# Editing a nanobody against a DUF5678 protein

The starting design is a 126-residue nanobody (VHH) that sits against the helices and a strand of its target, a DUF5678 domain-containing protein from the Parcubacteria group.

Target sequence: MSEKFIGKNIKLSLEFDRYLSKHPDTFKKIPKGACVVITVKGDDAFNRQSKILVDKTRTKTRKCIEARKEGSRWILQPSAV

Starting design: QVQLVESGGGLVQAGDSLRLSCAASGRFLDIIALAWFRQAPGKEREFVAAISRDDDSPYYADSVRGRFTISKDNAKNTVNLRMNSLKSEDTAIYYCAAQTAGFSYDESNRPRNFYWGQGTQVTVSS

In silico complex, binder last:
Amino acid sequence: MSEKFIGKNIKLSLEFDRYLSKHPDTFKKIPKGACVVITVKGDDAFNRQSKILVDKTRTKTRKCIEARKEGSRWILQPSAV
Amino acid sequence: QVQLVESGGGLVQAGDSLRLSCAASGRFLDIIALAWFRQAPGKEREFVAAISRDDDSPYYADSVRGRFTISKDNAKNTVNLRMNSLKSEDTAIYYCAAQTAGFSYDESNRPRNFYWGQGTQVTVSS
Repeated sequence: MSEKFIGKNIKLSLEFDRYLSKHPDTFKKIPKGACVVITVKGDDAFNRQSKILVDKTRTKTRKCIEARKEGSRWILQPSAV
Repeated sequence: QVQLVESGGGLVQAGDSLRLSCAASGRFLDIIALAWFRQAPGKEREFVAAISRDDDSPYYADSVRGRFTISKDNAKNTVNLRMNSLKSEDTAIYYCAAQTAGFSYDESNRPRNFYWGQGTQVTVSS
């Protein structure tokens, strides 16, 4: 079975959305209207494609954050994209 | 603020084809992926197909691969699902879903970047 970028990106986005619903301290750190890039520790190929996709589709005046999955937790950090 | 409007559901017989459509709209149309999910009675909502807004590379669940075709029109922010060779097992409510690059807030003042339509019923009789 091949791992396609699109399937992994959707799965991780649903995981992140569920994580936010259970962690109000985390979602309070997300600025209103922020762009979000999903990444995963240890998967450089996915992370590159995720950043390319968001950069191509985002409104350029938005600031972006990176939501990085590391094991069972999510780390938020500033992103150039 | 992202709204999804599905259409095209109905009652058909096994072996028939059906085409679902979904239009996405809203003030922040930073949609990066569009997808279809479905939920049969008594079961969890399951993934059916997805497509990136940037290209025509689709991804399918194994249960529908070769029978269903997802396509998109980026100018209209629409996604379509052509369903061929329908089986009774395909009976479900089909939901359009959108992933956005930016966060919007729902009525509960919660930020979200993944949105769902209202669903459209597909019933396949034998």

Numbering runs sequentially along each chain, without an antibody scheme. The binder's CDR3 pairs backbones with target A34 and V36, and its F103 lies among target F16, L20, I30 and V36. CDR2 covers target I6 and G7, while CDR1 reaches L53, T57 and R62.

All structures and outcomes here are computed predictions, judged at the interface rather than measured. Each mutant is built on the best design so far, the incumbent, and compared with it.

## L29->F

What does a phenylalanine do at this CDR1 position?

Prediction: Binding is improved, and the mutant becomes the incumbent. L29 has no lasting target contact, whereas F29 grazes target T59 and R62. Binder A35 and F47 also gain packing on target I10, and binder R110 on S21, so the benefit may lie in how the whole nanobody settles.

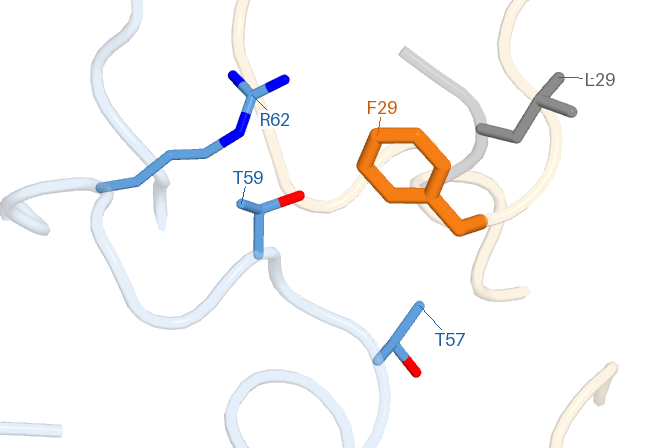
L29->F near target T57, T59 and R62, with the old side chain gray, the new one orange and target residues blue. Dashes in these pictures mark polar contacts in a single prediction; the text follows the consensus of the predictions, so the two can differ.

## F29->Y

What if that ring carries a hydroxyl?

Prediction: The mutant comes out behind. Y29 loses the light touch on target T59 and R62, and binder A33 and A35 leave target I10. The more polar ring may seat CDR1 less well.

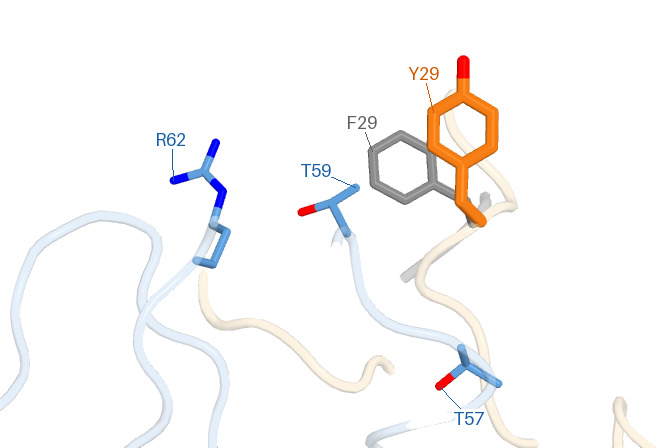
F29->Y beside target T57, T59 and R62.

## F29->Y and R110->L

How does the tyrosine fare alongside a leucine in CDR3?

Prediction: Binding is reduced. Y29 only skims target T57 and T59. R110 forms a salt bridge and a hydrogen bond with target D17 and packs on S21 and F27; leucine keeps just F27. Since F29->Y also falls behind alone, the leucine's share is uncertain.

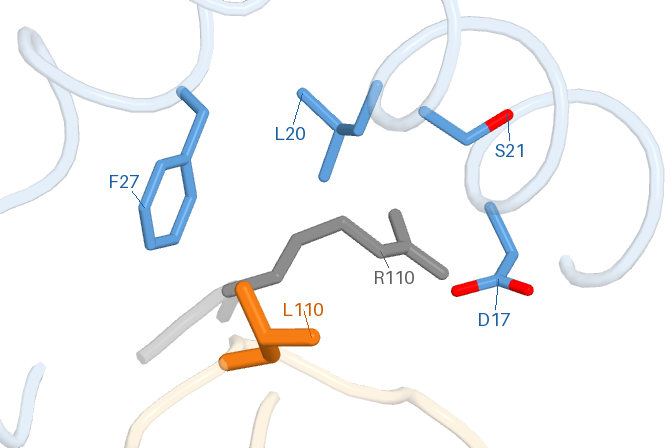
R110->L with target D17, L20, S21 and F27.

## R110->T

Can a small polar residue stand in for the arginine?

Prediction: The mutant scores far below the incumbent. Threonine gives up target D17 and S21 and hardly reaches F27. This site seems to suit a long side chain that packs along its stem and offers a positive tip to D17.

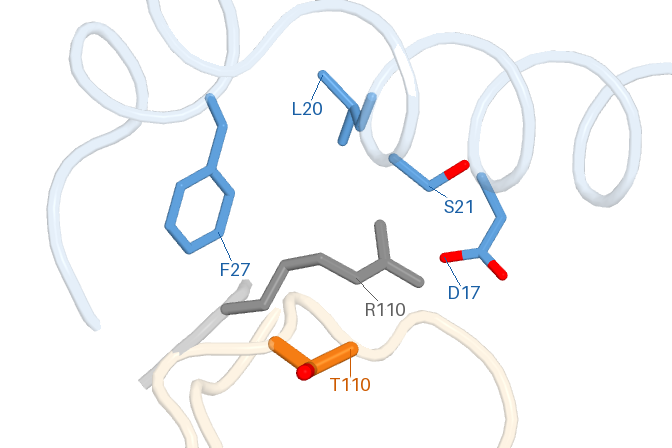
R110->T with target D17, L20, S21 and F27.

## D55->G

What follows from removing an acidic side chain in CDR2?

Prediction: A stronger binder is expected, and the edit is kept. D55 merely brushes target M1, and glycine makes no persistent contact. Elsewhere, binder A33 and A50 gain packing on target I6, and A50 on I10. Glycine's flexibility may let the loop settle against this hydrophobic patch.

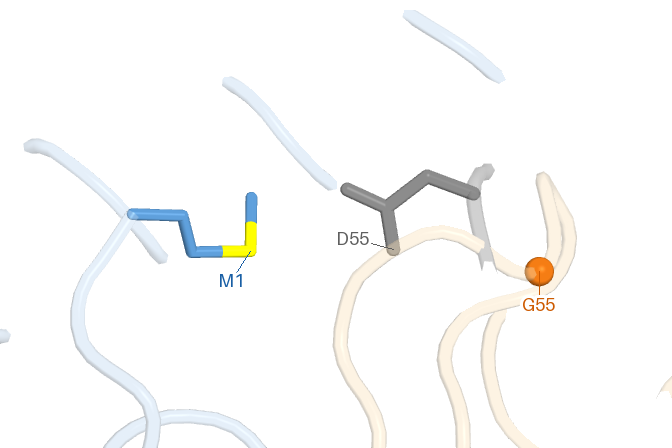
D55->G near target M1.

## N109->G and N113->P

What happens when two CDR3 asparagines become glycine and proline?

Prediction: The pair comes out ahead, and both edits join the incumbent. Position 109 stays marginal, still grazing target F27 but no longer K32. N113 packs on target V36, whereas P113 rests on the helix at S13 and D17.

The pose shifts, adding a salt bridge from binder E44 to target R18 and a hydrogen bond from binder S57 to M1, while some CDR1 packing is lost. Proline may brace the loop as glycine eases its turn, but neither edit can be credited alone.

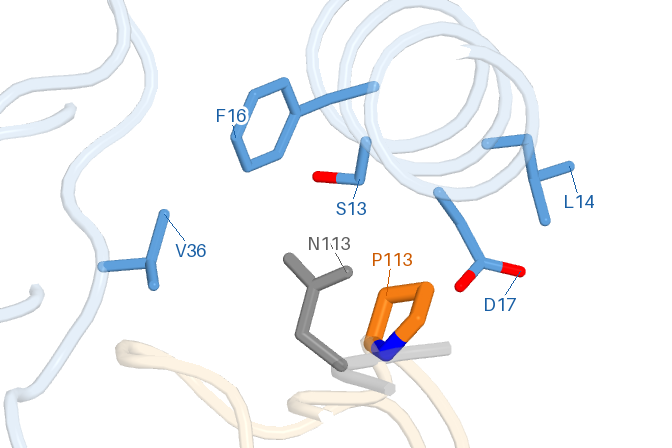
N113->P among target S13, L14, F16, D17 and V36.

## G102->K and Y105->V

How do lysine and valine fare where CDR3 meets the target's strand?

Prediction: The mutant is expected to be a weaker binder. G102 hydrogen-bonds backbone to backbone with target V36. K102 instead packs on G33 and brings its positive charge near R62, a likely repulsion, while binder A101 takes over the V36 bond. V105 trades tyrosine's contacts with target G33 and A34 for K32. Either edit could contribute.

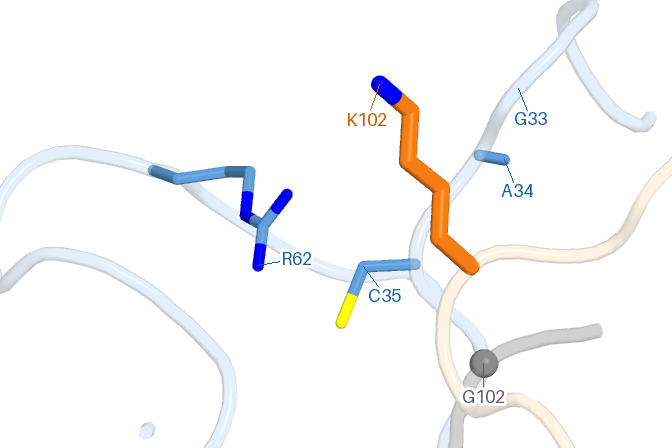
G102->K near target G33, A34, C35 and R62, with the old binder laid onto the new pose.

## I32->S

What does a smaller, polar residue do here in CDR1?

Prediction: Binding is essentially unchanged, so the incumbent stays. Serine packs on target L53 as isoleucine does, and binder A101 now joins it there. A bulky hydrophobic group appears unnecessary.

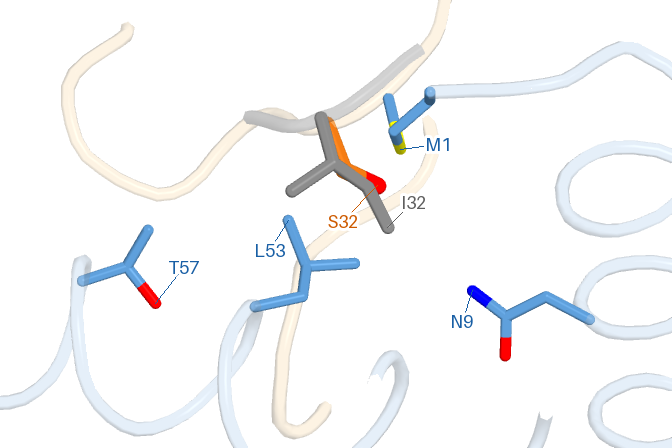
I32->S with target M1, N9, L53 and T57.

## P58->T

What comes of exchanging this CDR2 proline for threonine?

Prediction: The mutant scores about level, and P58 is retained. Proline skims target E3, and threonine skims E3 and I6. Such glancing contacts probably contribute little.

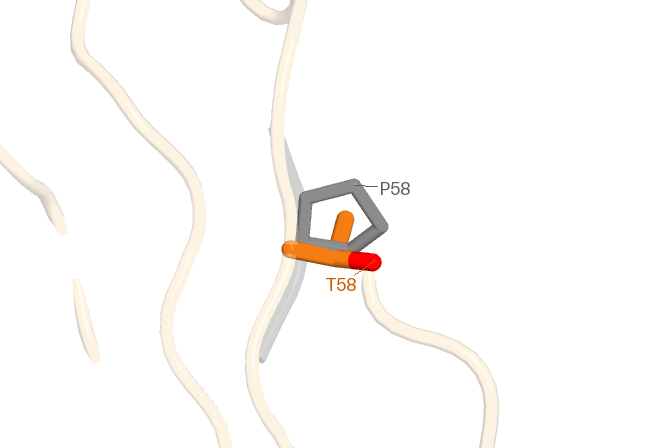
P58->T, with no target residue close enough to draw.

## Y105->S

What if this CDR3 residue keeps a hydroxyl but has no ring?

Prediction: There is no clear change, and tyrosine stays. Y105 packs on target G33 and A34 and hydrogen-bonds to the A34 backbone; serine only brushes G33. Binder P111 gains packing on target L20, I30 and V36, which may compensate.

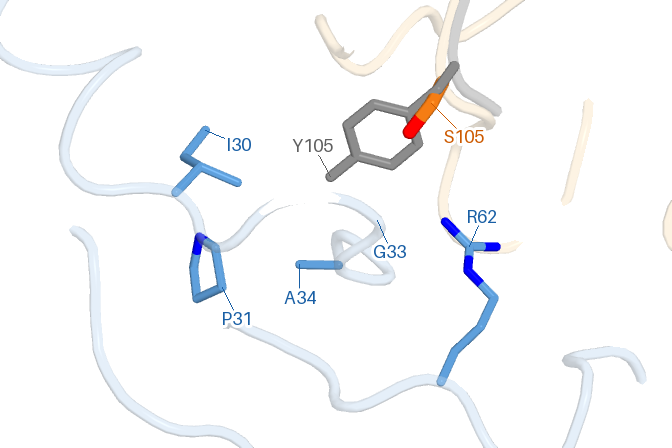
Y105->S beside target I30, P31, G33, A34 and R62.

## F103->V

How does a smaller hydrophobic residue do in place of this phenylalanine?

Prediction: Binding is greatly reduced. In the incumbent, F103 sits between helix and strands, against target S13, F16, V36 and I38, with a backbone hydrogen bond to R62. Valine reaches only A34 and V36, and binder G102 loses its pairing with V36. The large ring probably anchors this stretch of CDR3.

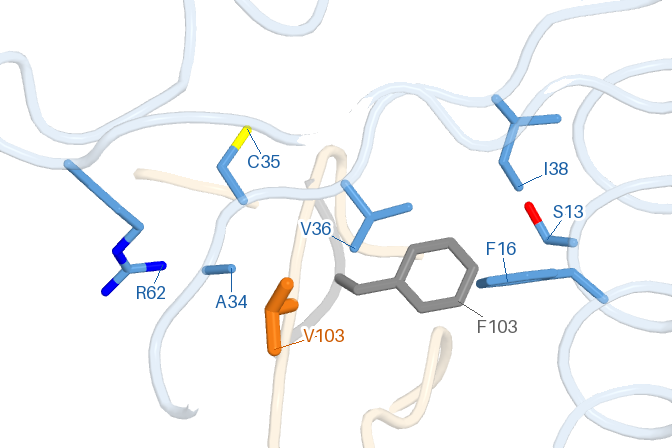
F103->V among target S13, F16, A34, V36, I38 and R62.

## Y59->D and G109->S

What do an aspartate in CDR2 and a serine in CDR3 do together?

Prediction: The mutant falls far behind. Y59 covers target E3, I6 and G7. D59 contacts K4 and G7, hydrogen-bonding to the G7 backbone, but leaves I6, and S109 loses a faint contact with target F27. Replacing a broad ring with a charge near E3 is a plausible cost, though serine could also strain the CDR3 turn.

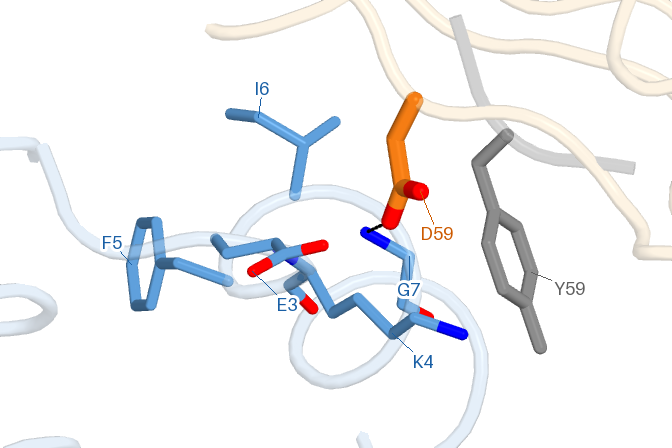
Y59->D along target E3, K4, F5, I6 and G7.

## Y105->Q

How does a flexible amide compare with the tyrosine?

Prediction: The two score about the same, and the edit is not kept. Glutamine gives up target A34 and only grazes K32 and G33, while binder P111 gains packing on V36. As with serine, the tyrosine's contacts seem replaceable.

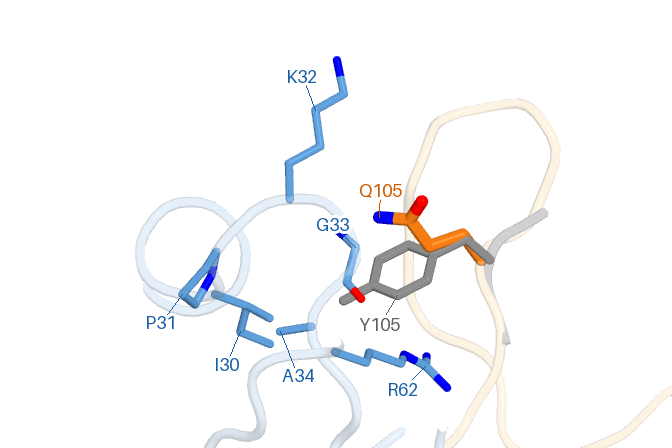
Y105->Q near target K32, G33, A34 and R62.

## G102->S

What does a small polar side chain do at this glycine?

Prediction: A much weaker binder is expected. Serine lightly touches target A34, C35 and R62, and the V36 backbone bond passes to binder A101. Binder A101 also leaves target T57, and F103 leaves S13. As with lysine, a side chain here seems to push the loop out of register.

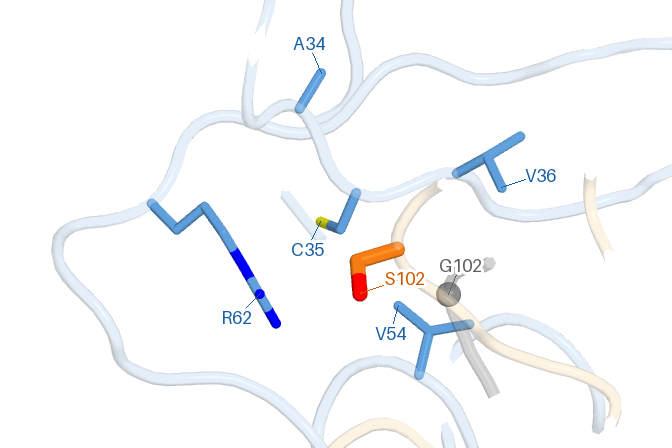
G102->S among target A34, C35, V36, V54 and R62.

## E107->Y

What is the effect of an aromatic ring at this CDR3 position?

Prediction: Binding is about unchanged, so E107 remains. Neither residue holds a contact with the target. Binder E44 loses its salt bridge to target R18 without evident cost, suggesting that bridge is dispensable.

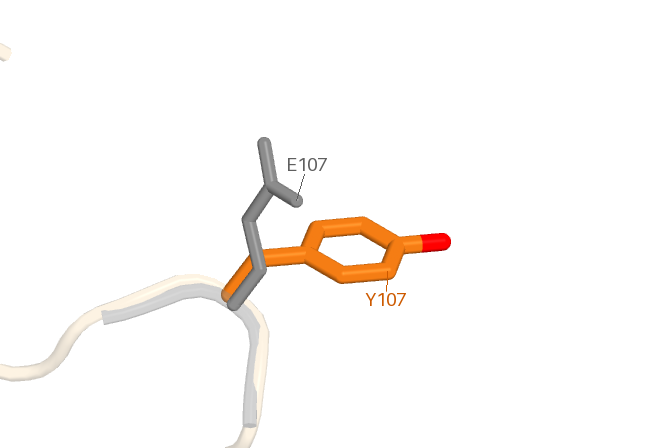
E107->Y, with no target residue near enough to show.

## G102->A

What about just a methyl group on the glycine?

Prediction: The mutant scores below the incumbent. Alanine likewise loses the backbone bond to target V36 and brushes A34, C35 and R62, and binder F103 again leaves target S13. Every replacement tried breaks this position's pairing, which suggests it needs glycine's close approach or backbone freedom. The contacts do not explain why serine costs more.

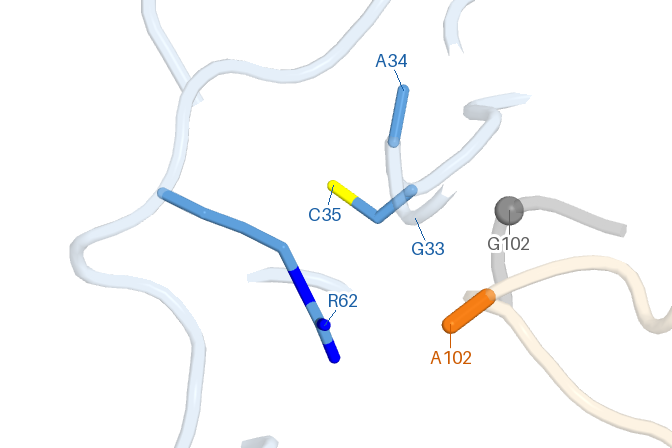
G102->A near target G33, A34, C35 and R62, with the old binder laid onto the new pose.

## Y105->H and P111->F

How does CDR3 respond to a histidine and a phenylalanine?

Prediction: Binding is sharply reduced. H105 moves from target G33 and A34 to K32 and G33, hydrogen-bonding to the G33 backbone. F111 exchanges proline's contact with target F27 for F16, D17, L20 and V36. Meanwhile, binder F103 and R110 lose their hydrogen bonds to target R62 and D17. The new phenylalanine may crowd these neighbours, but neither edit is tested alone.

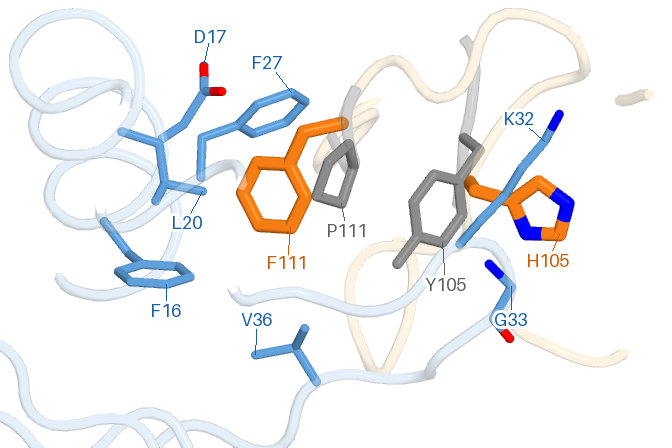
P111->F and Y105->H with target F16, D17, L20, F27, K32, G33 and V36.

## A50->V and Y105->L

What do a valine in CDR2 and a leucine in CDR3 bring?

Prediction: The mutant comes out far behind. V50 packs on target I6 and I10, which alanine only skims, yet binder Y59 loses I6. L105 keeps target G33 but drops A34. Because position 105 tolerates serine and glutamine, crowding by valine is a reasonable suspect, although leucine is not cleared.

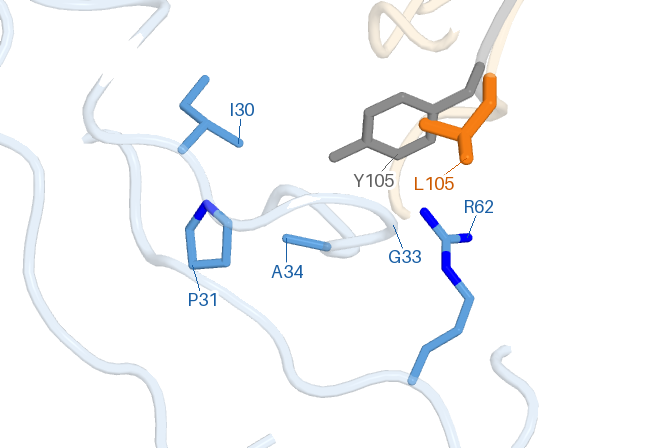
Y105->L beside target I30, P31, G33, A34 and R62.

## What this target wants

The best design carries L29->F, D55->G, N109->G and N113->P. It is predicted to bind far better than the start, with a confidently modelled interface.

Final design: QVQLVESGGGLVQAGDSLRLSCAASGRFFDIIALAWFRQAPGKEREFVAAISRDGDSPYYADSVRGRFTISKDNAKNTVNLRMNSLKSEDTAIYYCAAQTAGFSYDESGRPRPFYWGQGTQVTVSS

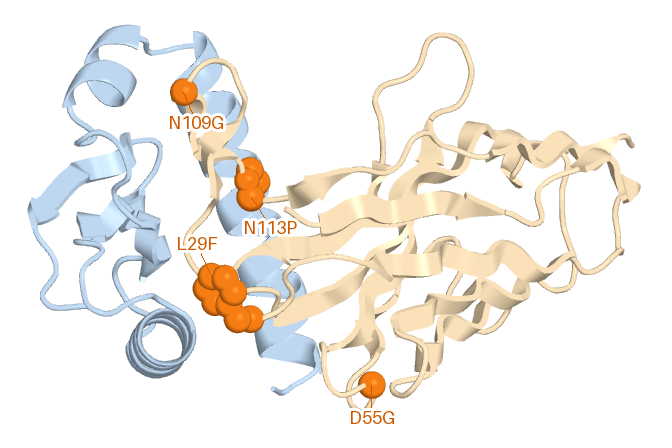
The whole final complex, with the target pale blue, the binder pale orange and side chains that differ from the start as orange spheres.

The predictions favor a CDR3 with glycine at 102 to pair with target V36, a large aromatic at 103 against F16, V36 and I38, and arginine at 110 to engage D17 while packing on L20, S21 and F27. Binder P111 and P113 rest on target F27 and S13/D17, and R112 adds another salt bridge to D17.

Beyond that core, the favored design covers target I6, I10 and L14 with binder Y59, F47, F37 and F114. It prefers phenylalanine at 29 and glycine at 55, though neither makes much direct contact. Binder positions 32, 58, 105 and 107 tolerate the single edits tried, without gain.

The predictions argue against a side chain at 102, a small residue at 103 or 110, and tyrosine at 29. Paired edits also suggest, less firmly, avoiding an acid at 59 and extra bulk at 50 or 111, where new contacts come with the loss of established ones.